# Substitutions in a minibinder against a limonene-1,2-epoxide hydrolase domain-containing protein

The target is a limonene-1,2-epoxide hydrolase domain-containing protein from Pseudomonadota.

Target sequence: MTRAPFDIIREFLDAWSTGPEPLEKAIRDLFRADTEWINMGLSKTVGPDQALAMGAKFEAAMGYAKITVETLHIAANGNVVLTERMDRLIAADGREIGAFALAGIFELDHDGKLIRWRDYTDPSAVAAIRGH

Starting binder sequence: DKQAEKDQEKANDLFILILKAMRTGDKKLARAVLKESEKMAKKAPARGAGPYFANTAYISRLYLAQ

Co-folded model of the target and the binder:
């Protein structure tokens, strides 16, 4: 029995805040080999291996220990889930390195797997990311 | 296609590099990212990595104008 798209994405987003091993499992469980993960106009990966490799490069460049996801609003229309989130980069000592206010769209197939994930943010707001 | 994948990977890397440059105050790196992003924006297809390169160049110009 397939879980509702709302619950699939809510649980996926919650996994981001639990640490790197649960997150890697969540990505591999949700993504298809051809899943497109798009930060609109900024970056794009296809499939779980590229997504995880991109994440590792981003982590090394930014120096965070984890990403927390605060879901402000979430709604589903069939197999499409719409979110408003605040995603935060957290250093090992708990300091917030940066935060992204964004809207995200998740498109699921009939088996509850991710076809495409598109995040939208203001590119000029990206410049507010802090390393201190 | 393999060229499109290579272009997109390069666009991803340049985006990560401008973020790093802004965080560390490395204007030399930011100028290098701008130069390469503008070059690639002229070459890469508009329905592929082109807009990604263009946006990274835009972010780099905004940062450097400060």
């Amino acid at each position: 029995m397939t879980r509702a798209p709302f619950d699939i994405i809510r649980e996926f987003l919650d996994a981001w805040s639990t640490g790197p091993e649960p997150l890697e499992k969540a990505i591999r469980d949700l993504f298809r080999a051809d899943t497109e993960w798009i930060n609109m106009g900024l970056s794009k990966t296809v499939g779980p291996d590229q997504a995880l490799a991109m994440g590792a490069k981003f982590e090394a460049a930014m120096g965070y220990a984890k990403i927390t996801v605060e879901t402000l609003h979430i709604a589903a229309n069939g197999n499409v889930v719409l979110t408003e989130r605040m995603d935060r980069l957290i250093a090992a000592d708990g300091r917030e390195i940066g935060a992204f206010a964004l809207a995200g769209i998740f498109e699921l197939d009939h088996d509850g797997k991710l076809i495409r994930w598109r995040d939208y943010t203001d590119p000029s707001a990206v410049a507010a990311i802090r390393g201190h | 296609d393999k060229q499109a994948e290579k272009d997109q990977e390069k666009a991803n890397d340049l985006f990560i590099l401008i973020l790093k440059a802004m965080r560390t105050g490395d204007k030399k790196l930011a100028r290098a990212v701008l130069k390469e992003s503008e070059k690639m924006a002229k070459k890469a297809p508009a329905r592929g990595a082109g807009p990604y390169f263009a946006n990274t160049a835009y972010i780099s110009r905004l940062y450097l104008a400060q």

All structures and outcomes here come from computational prediction, not from experiment.

## N12->H and R23->G

The predicted effect of N12->H with R23->G on binding is strongly unfavorable relative to the starting binder, which remains the parent (the best design so far). In the parent's helix 1, N12 lies against target S43 and M54 and hydrogen-bonds to the backbone of target K44, while R23 meets target M62 and G131. The variant cannot be placed reliably on the target. Histidine may fit poorly, and glycine removes a side chain and may loosen the helix, but their effects cannot be separated.

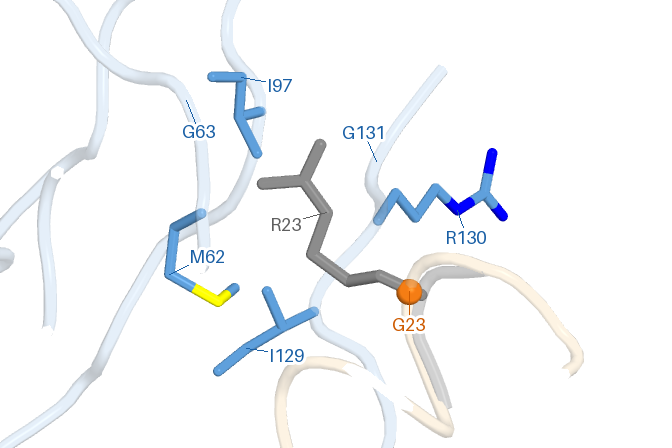
R23->G overlaid on the parent's pose near target M62 and G131, with the old side chain in gray, the new residue in orange and target residues in blue. Dashes in these pictures mark polar contacts in a single prediction; the description keeps to bonds found in a majority of the models.

## F15->I and I16->M

Against the parent, F15->I with I16->M is predicted to bind worse. Binder F15, in helix 1, spans target L42 and V126, whereas isoleucine reaches only L42. Methionine at 16 keeps the contacts with target M54, K57 and F58, and binder R23 gains a hydrogen bond to the backbone of target A60. The shorter reach at 15 is a plausible cause, although it is not isolated.

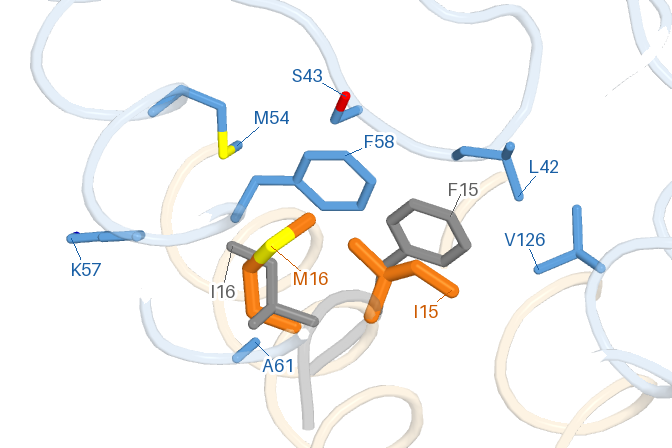
F15->I and I16->M beside target L42, M54, K57, F58 and V126.

## F15->Q, I16->F and R23->S

It seems from the prediction that the F15->Q, I16->F, R23->S variant binds far less strongly than the parent. No dependable binding geometry emerges. Glutamine brings a polar amide to the position facing target L42 and V126, phenylalanine adds bulk beside target M54 and F58, and serine may be too short to reach target M62. Any of these could contribute.

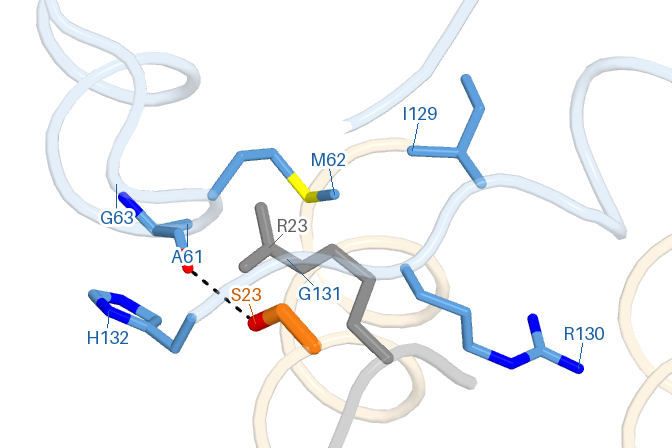
R23->S beside target A61, M62 and G131.

## D13->S and F15->I

D13->S with F15->I has a strongly unfavorable computed effect on binding. In the parent's helix 1, D13 forms a salt bridge with target K57 and F15 touches target L42 and V126. The variant's placement is uncertain. The earlier variant containing F15->I still docks, which suggests that losing the charge pair adds to the cost.

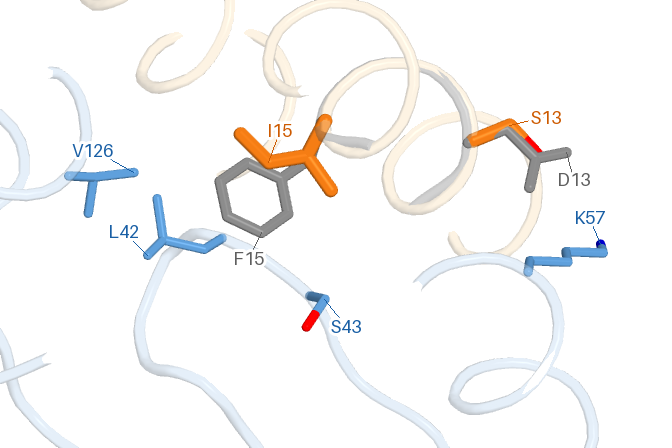
D13->S and F15->I overlaid on the parent's pose near target L42, K57 and V126.

## Y52->W

Compared with the parent, Y52->W is predicted to bind worse. Binder Y52, in helix 3, rests along target G41, L42, S43 and K44, where a loop runs into a strand. Tryptophan keeps these contacts, reaches target I38 and hydrogen-bonds to the backbone of target S43. The added contacts do not explain the decline.

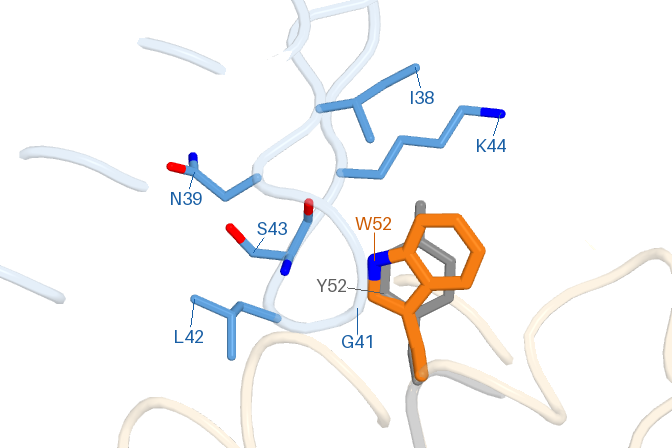
Y52->W beside target I38 and G41 to K44.

## D13->G, Y52->F and N55->Y

The D13->G, Y52->F, N55->Y variant is expected to bind far less strongly than the parent. Glycine gives up the salt bridge to target K57. In helix 3, tyrosine at 55 touches target G41 and P123 but lacks asparagine's hydrogen bond to the G41 backbone. Binder F52 gains target I38, binder F15 gains target M54 and F58, and binder R23 bonds to the target A60 backbone. The lost polar interactions may outweigh these gains.

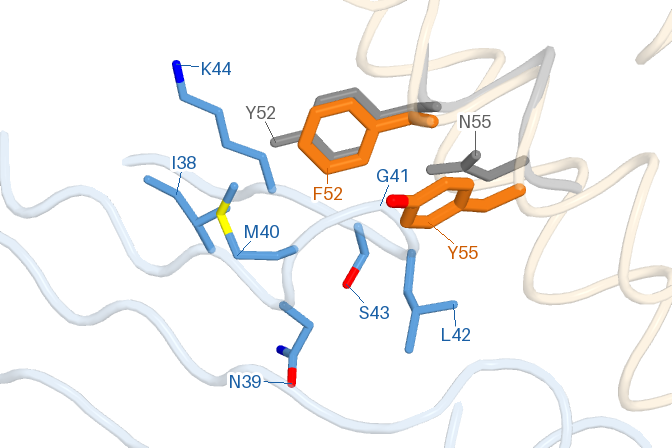
Y52->F and N55->Y beside target I38 and G41 to K44.

## Q8->W, N12->Q and Y52->D

The modelled effect of Q8->W, N12->Q and Y52->D on binding is unfavorable. Tryptophan at 8, in helix 1, touches target K44 as glutamine does. The longer amide at 12 keeps target M54 but loses S43 and the K44 backbone bond. Aspartate at 52 bonds to the backbone of target L42 and S43 but gives up the ring's packing against S43 and K44. A poorer fit along this strand may account for the result.

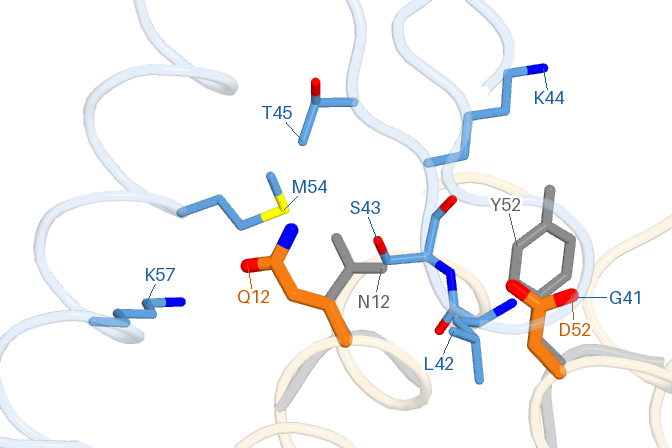
Y52->D and N12->Q beside target L42, S43, K44 and M54.

## E9->Y and F15->Q

Relative to the parent, predicted binding is worse with E9->Y and F15->Q. Binder E9, in helix 1, has no persistent partner, whereas tyrosine contacts and hydrogen-bonds to target Q50. Glutamine at 15 keeps target L42 but loses V126, and binder L19 parts from target M62. The new contact apparently fails to offset the thinner hydrophobic packing.

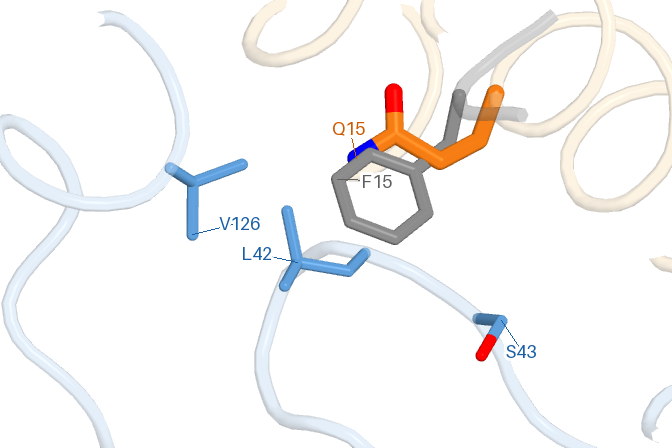
F15->Q beside target L42, S43 and V126.

## N12->D and N55->H

The N12->D, N55->H variant appears, as modelled, to bind far less strongly than the parent. Both positions keep their packing and their hydrogen bonds to the target backbone, at K44 and G41 respectively, so the contacts offer no explanation. Partly burying a charge at 12 or accommodating a ring at 55 could be costly.

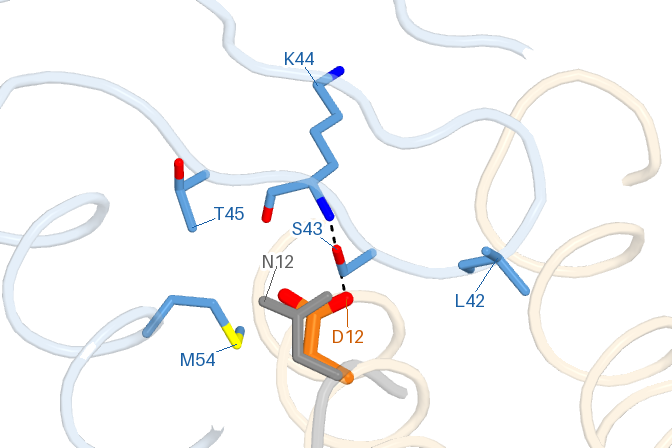
N12->D beside target S43, K44 and M54.

## Y52->F

The predicted effect of Y52->F on binding is favorable, and this variant becomes the parent. Phenylalanine keeps the contacts from target G41 to K44 and adds I38. Binder R23 gains a hydrogen bond to the target A60 backbone, and binder N55 reaches target P123. Without the hydroxyl, the ring may settle more easily beside the nonpolar target I38. The earlier loss with Y52->F therefore probably stems from D13->G, N55->Y or both.

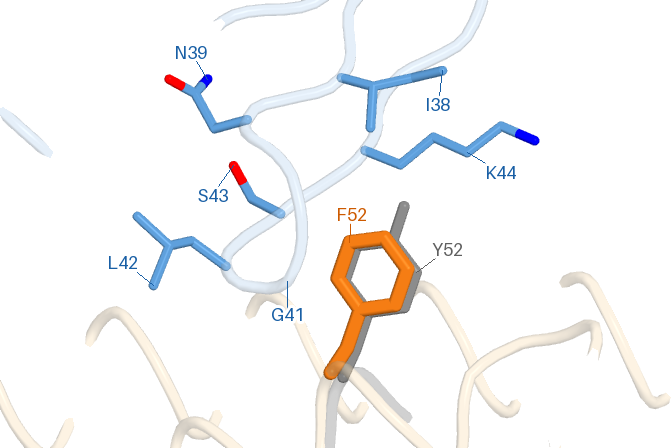
Y52->F beside target I38 and G41 to K44.

## I16->V, R23->P and I59->T

Against the new parent, I16->V with R23->P and I59->T is computed to bind worse. Valine loses target M54. Proline keeps only target G131, giving up arginine's bonds to the A60 and A61 backbone and its packing against A61 and M62, and it may also distort helix 1. Threonine at 59, in helix 3, retains target A127 but loses P123 and V126, and binder N55 also leaves target P123. New contacts from binder F15, K20 and M22 apparently do not compensate.

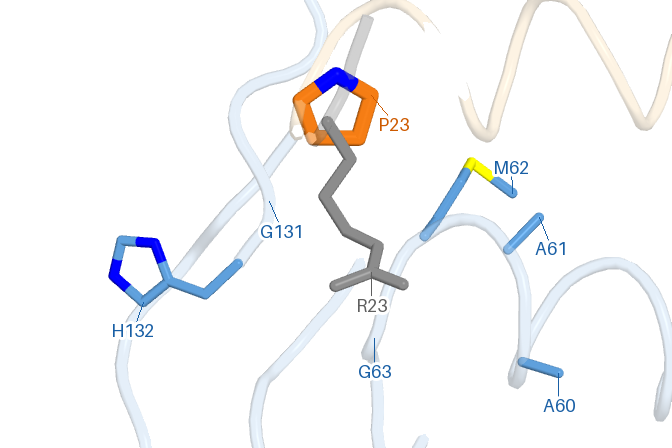
R23->P beside target A60, A61, M62 and G131.

## K20->L and F52->Y

The K20->L, F52->Y variant is predicted to bind more strongly than the parent, and both substitutions are carried forward. Lysine at 20, in helix 1, only grazes target A61, whereas leucine sits against it. Restoring tyrosine at 52 drops target I38, and binder N55 loses target P123. This variant differs from the starting binder only by K20->L, so the gain points to leucine, probably because its nonpolar side chain suits alanine's methyl group.

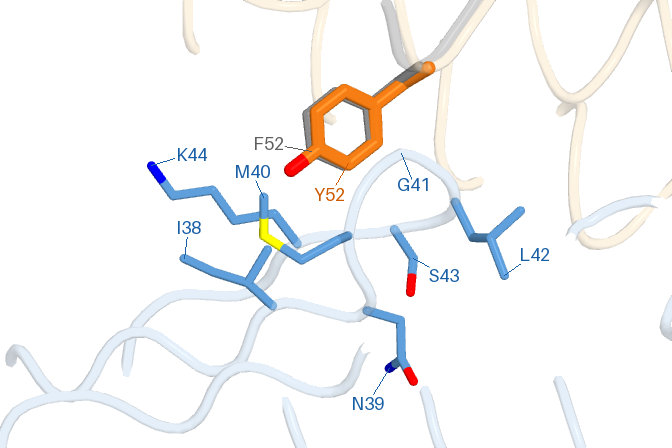
F52->Y beside target I38 and G41 to K44.

## I16->Q

I16->Q has a strongly unfavorable predicted effect on binding. Binder I16 lies against M54, K57 and F58 on a target helix, and with glutamine no reliable complex is obtained. An amide on this largely nonpolar patch would probably shed water without finding replacement hydrogen bonds.

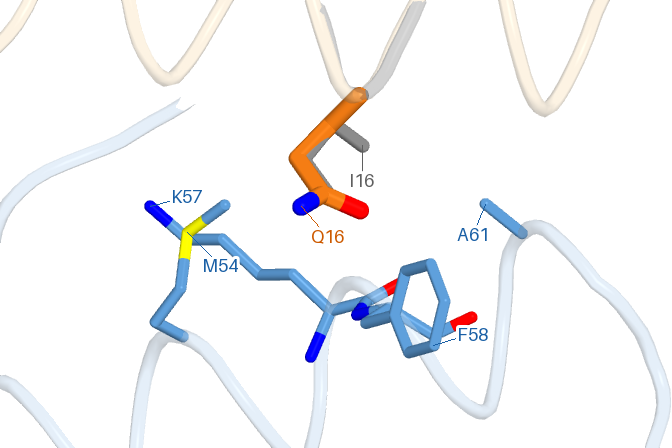
I16->Q overlaid on the parent's pose near target M54, K57 and F58.

## I16->K

Set against the parent, I16->K is predicted to bind far worse. The binder again has no well-defined placement. Lysine would put a positive charge where isoleucine covers target M54 and F58, next to the like-charged target K57. Together with the glutamine result, this suggests that position 16 needs a hydrophobic side chain.

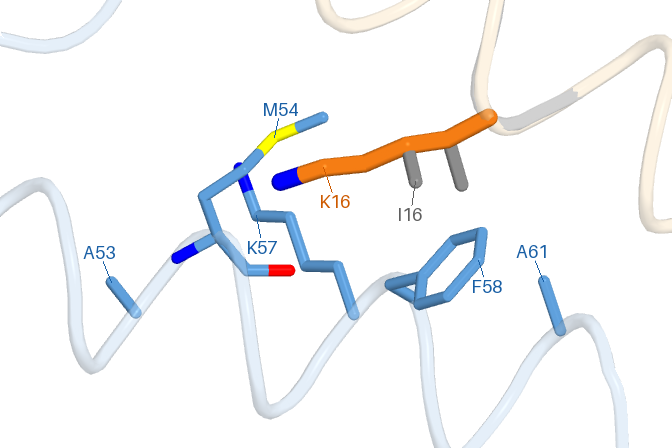
I16->K overlaid on the parent's pose near target M54, K57 and F58.

## N55->H, Y58->L and I59->V

It seems from the modelling that the N55->H, Y58->L, I59->V variant binds far less strongly than the parent. Histidine touches target L42 in place of G41 and loses the backbone hydrogen bond. In the parent, Y58 covers target P123 and S124, and I59 covers target P123, V126 and A127. Neither smaller replacement holds a lasting contact, and binder R23 loses its bond to target A60. Helix 3 appears to lose much of its hold, though no single substitution can be blamed.

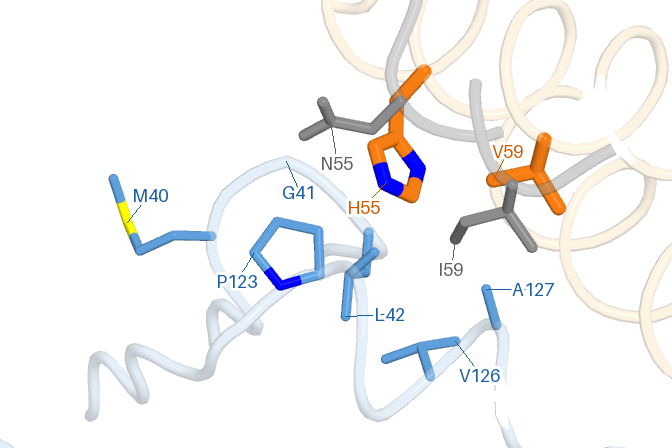
N55->H and I59->V beside target G41, L42, P123, V126 and A127.

## I16->V, M22->I and Y63->T

The computed effect of I16->V, M22->I and Y63->T on binding is favorable, and all three pass into the new parent. Valine keeps target K57 and F58 but loses M54, while binder F15 gains target F58. Isoleucine at 22, in helix 1, exchanges target A127 for the larger hydrophobic V126 and I129. Threonine at 63, in helix 3, just brushes target A127, where tyrosine has no stable contact. Better nonpolar packing may underlie the gain, but each substitution's share is unknown.

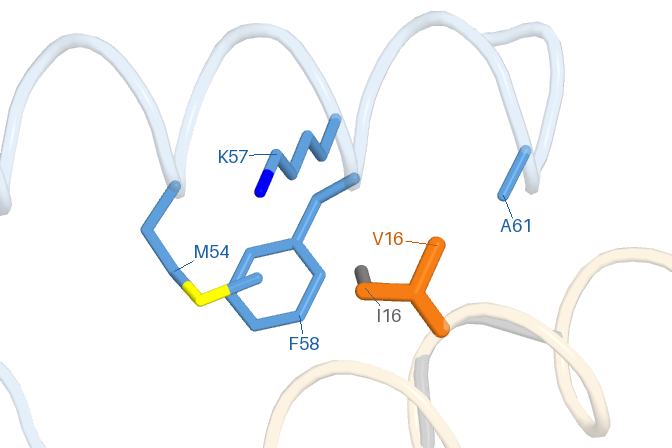
I16->V beside target M54, K57 and F58.

## V16->F and L62->T

Compared with this parent, V16->F with L62->T is predicted to bind far worse. Phenylalanine keeps target K57 and F58 and regains M54, but threonine in helix 3 loses leucine's contacts with target S124 and A127. Binder I22 also loses target V126, and binder Y58 loses target S124. Extra bulk at 16 may displace the binder, the smaller, polar residue at 62 may release helix 3, or both may occur.

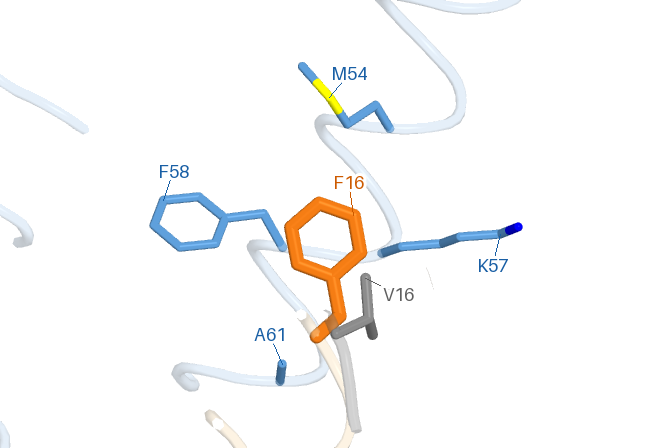
V16->F beside target M54, K57, F58 and A61.

## Y52->S and N55->L

The Y52->S, N55->L variant is expected to bind far less strongly than the parent. Its position on the target is unresolved. Serine removes the ring lying along target G41 to K44, and leucine's side chain cannot hydrogen-bond to the target G41 backbone, so the pair probably weakens two neighboring attachments at once.

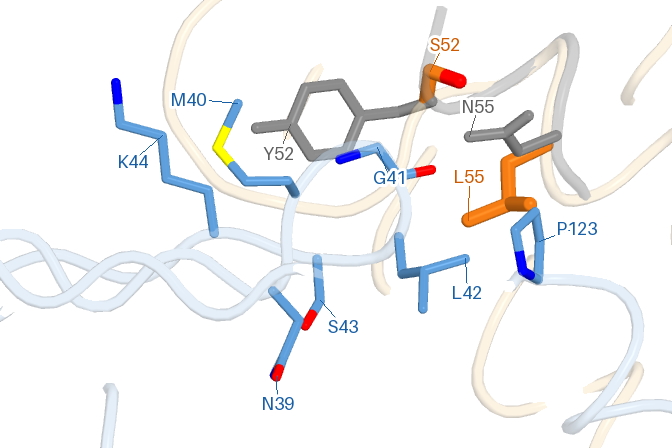
Y52->S and N55->L overlaid on the parent's pose near target G41 to K44.

## The design carrying I16->V, K20->L, M22->I and Y63->T

The best design overall carries I16->V, K20->L, M22->I and Y63->T. It is predicted to bind far better than the starting binder, and its interface is modelled with confidence.

Final binder sequence: DKQAEKDQEKANDLFVLILLAIRTGDKKLARAVLKESEKMAKKAPARGAGPYFANTAYISRLTLAQ

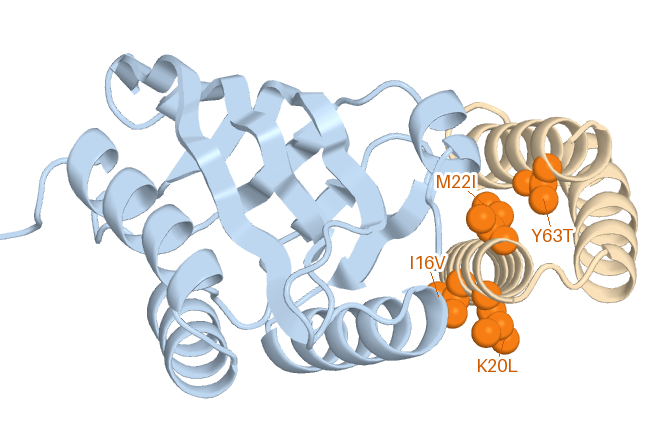
The whole final complex, with the target in pale blue, the binder in pale orange and side chains that differ from the start as orange spheres.

## What the predictions favor

On binder helix 1, the predictions favor a hydrophobic face. F15 spans target L42, F58 and V126, and valine or isoleucine at 16 meets target K57 and F58. Binder L19 covers target F58 and M62, leucine at 20 covers target A61, and isoleucine at 22 reaches target V126 and I129.

Around this face they favor specific polar partners: binder N12 and N55 for the target backbone at K44 and G41, binder D13 for target K57, and binder R23 for the target backbone at A60 and A61. These positions are changed only in combinations, so their individual importance is inferred.

On helix 3, they favor phenylalanine or tyrosine at 52 along target G41 to K44. Phenylalanine does better in the direct comparison but is untested alongside binder L20. The large side chains of binder Y58, I59 and L62 appear to suit the target helix from P123 to A127.

The predictions disfavor glutamine or lysine at binder position 16 and tryptophan at 52. They also disfavor combinations that remove the ring at 15, enlarge 16, shrink the helix 3 contacts or replace the polar partners, even where new contacts form elsewhere.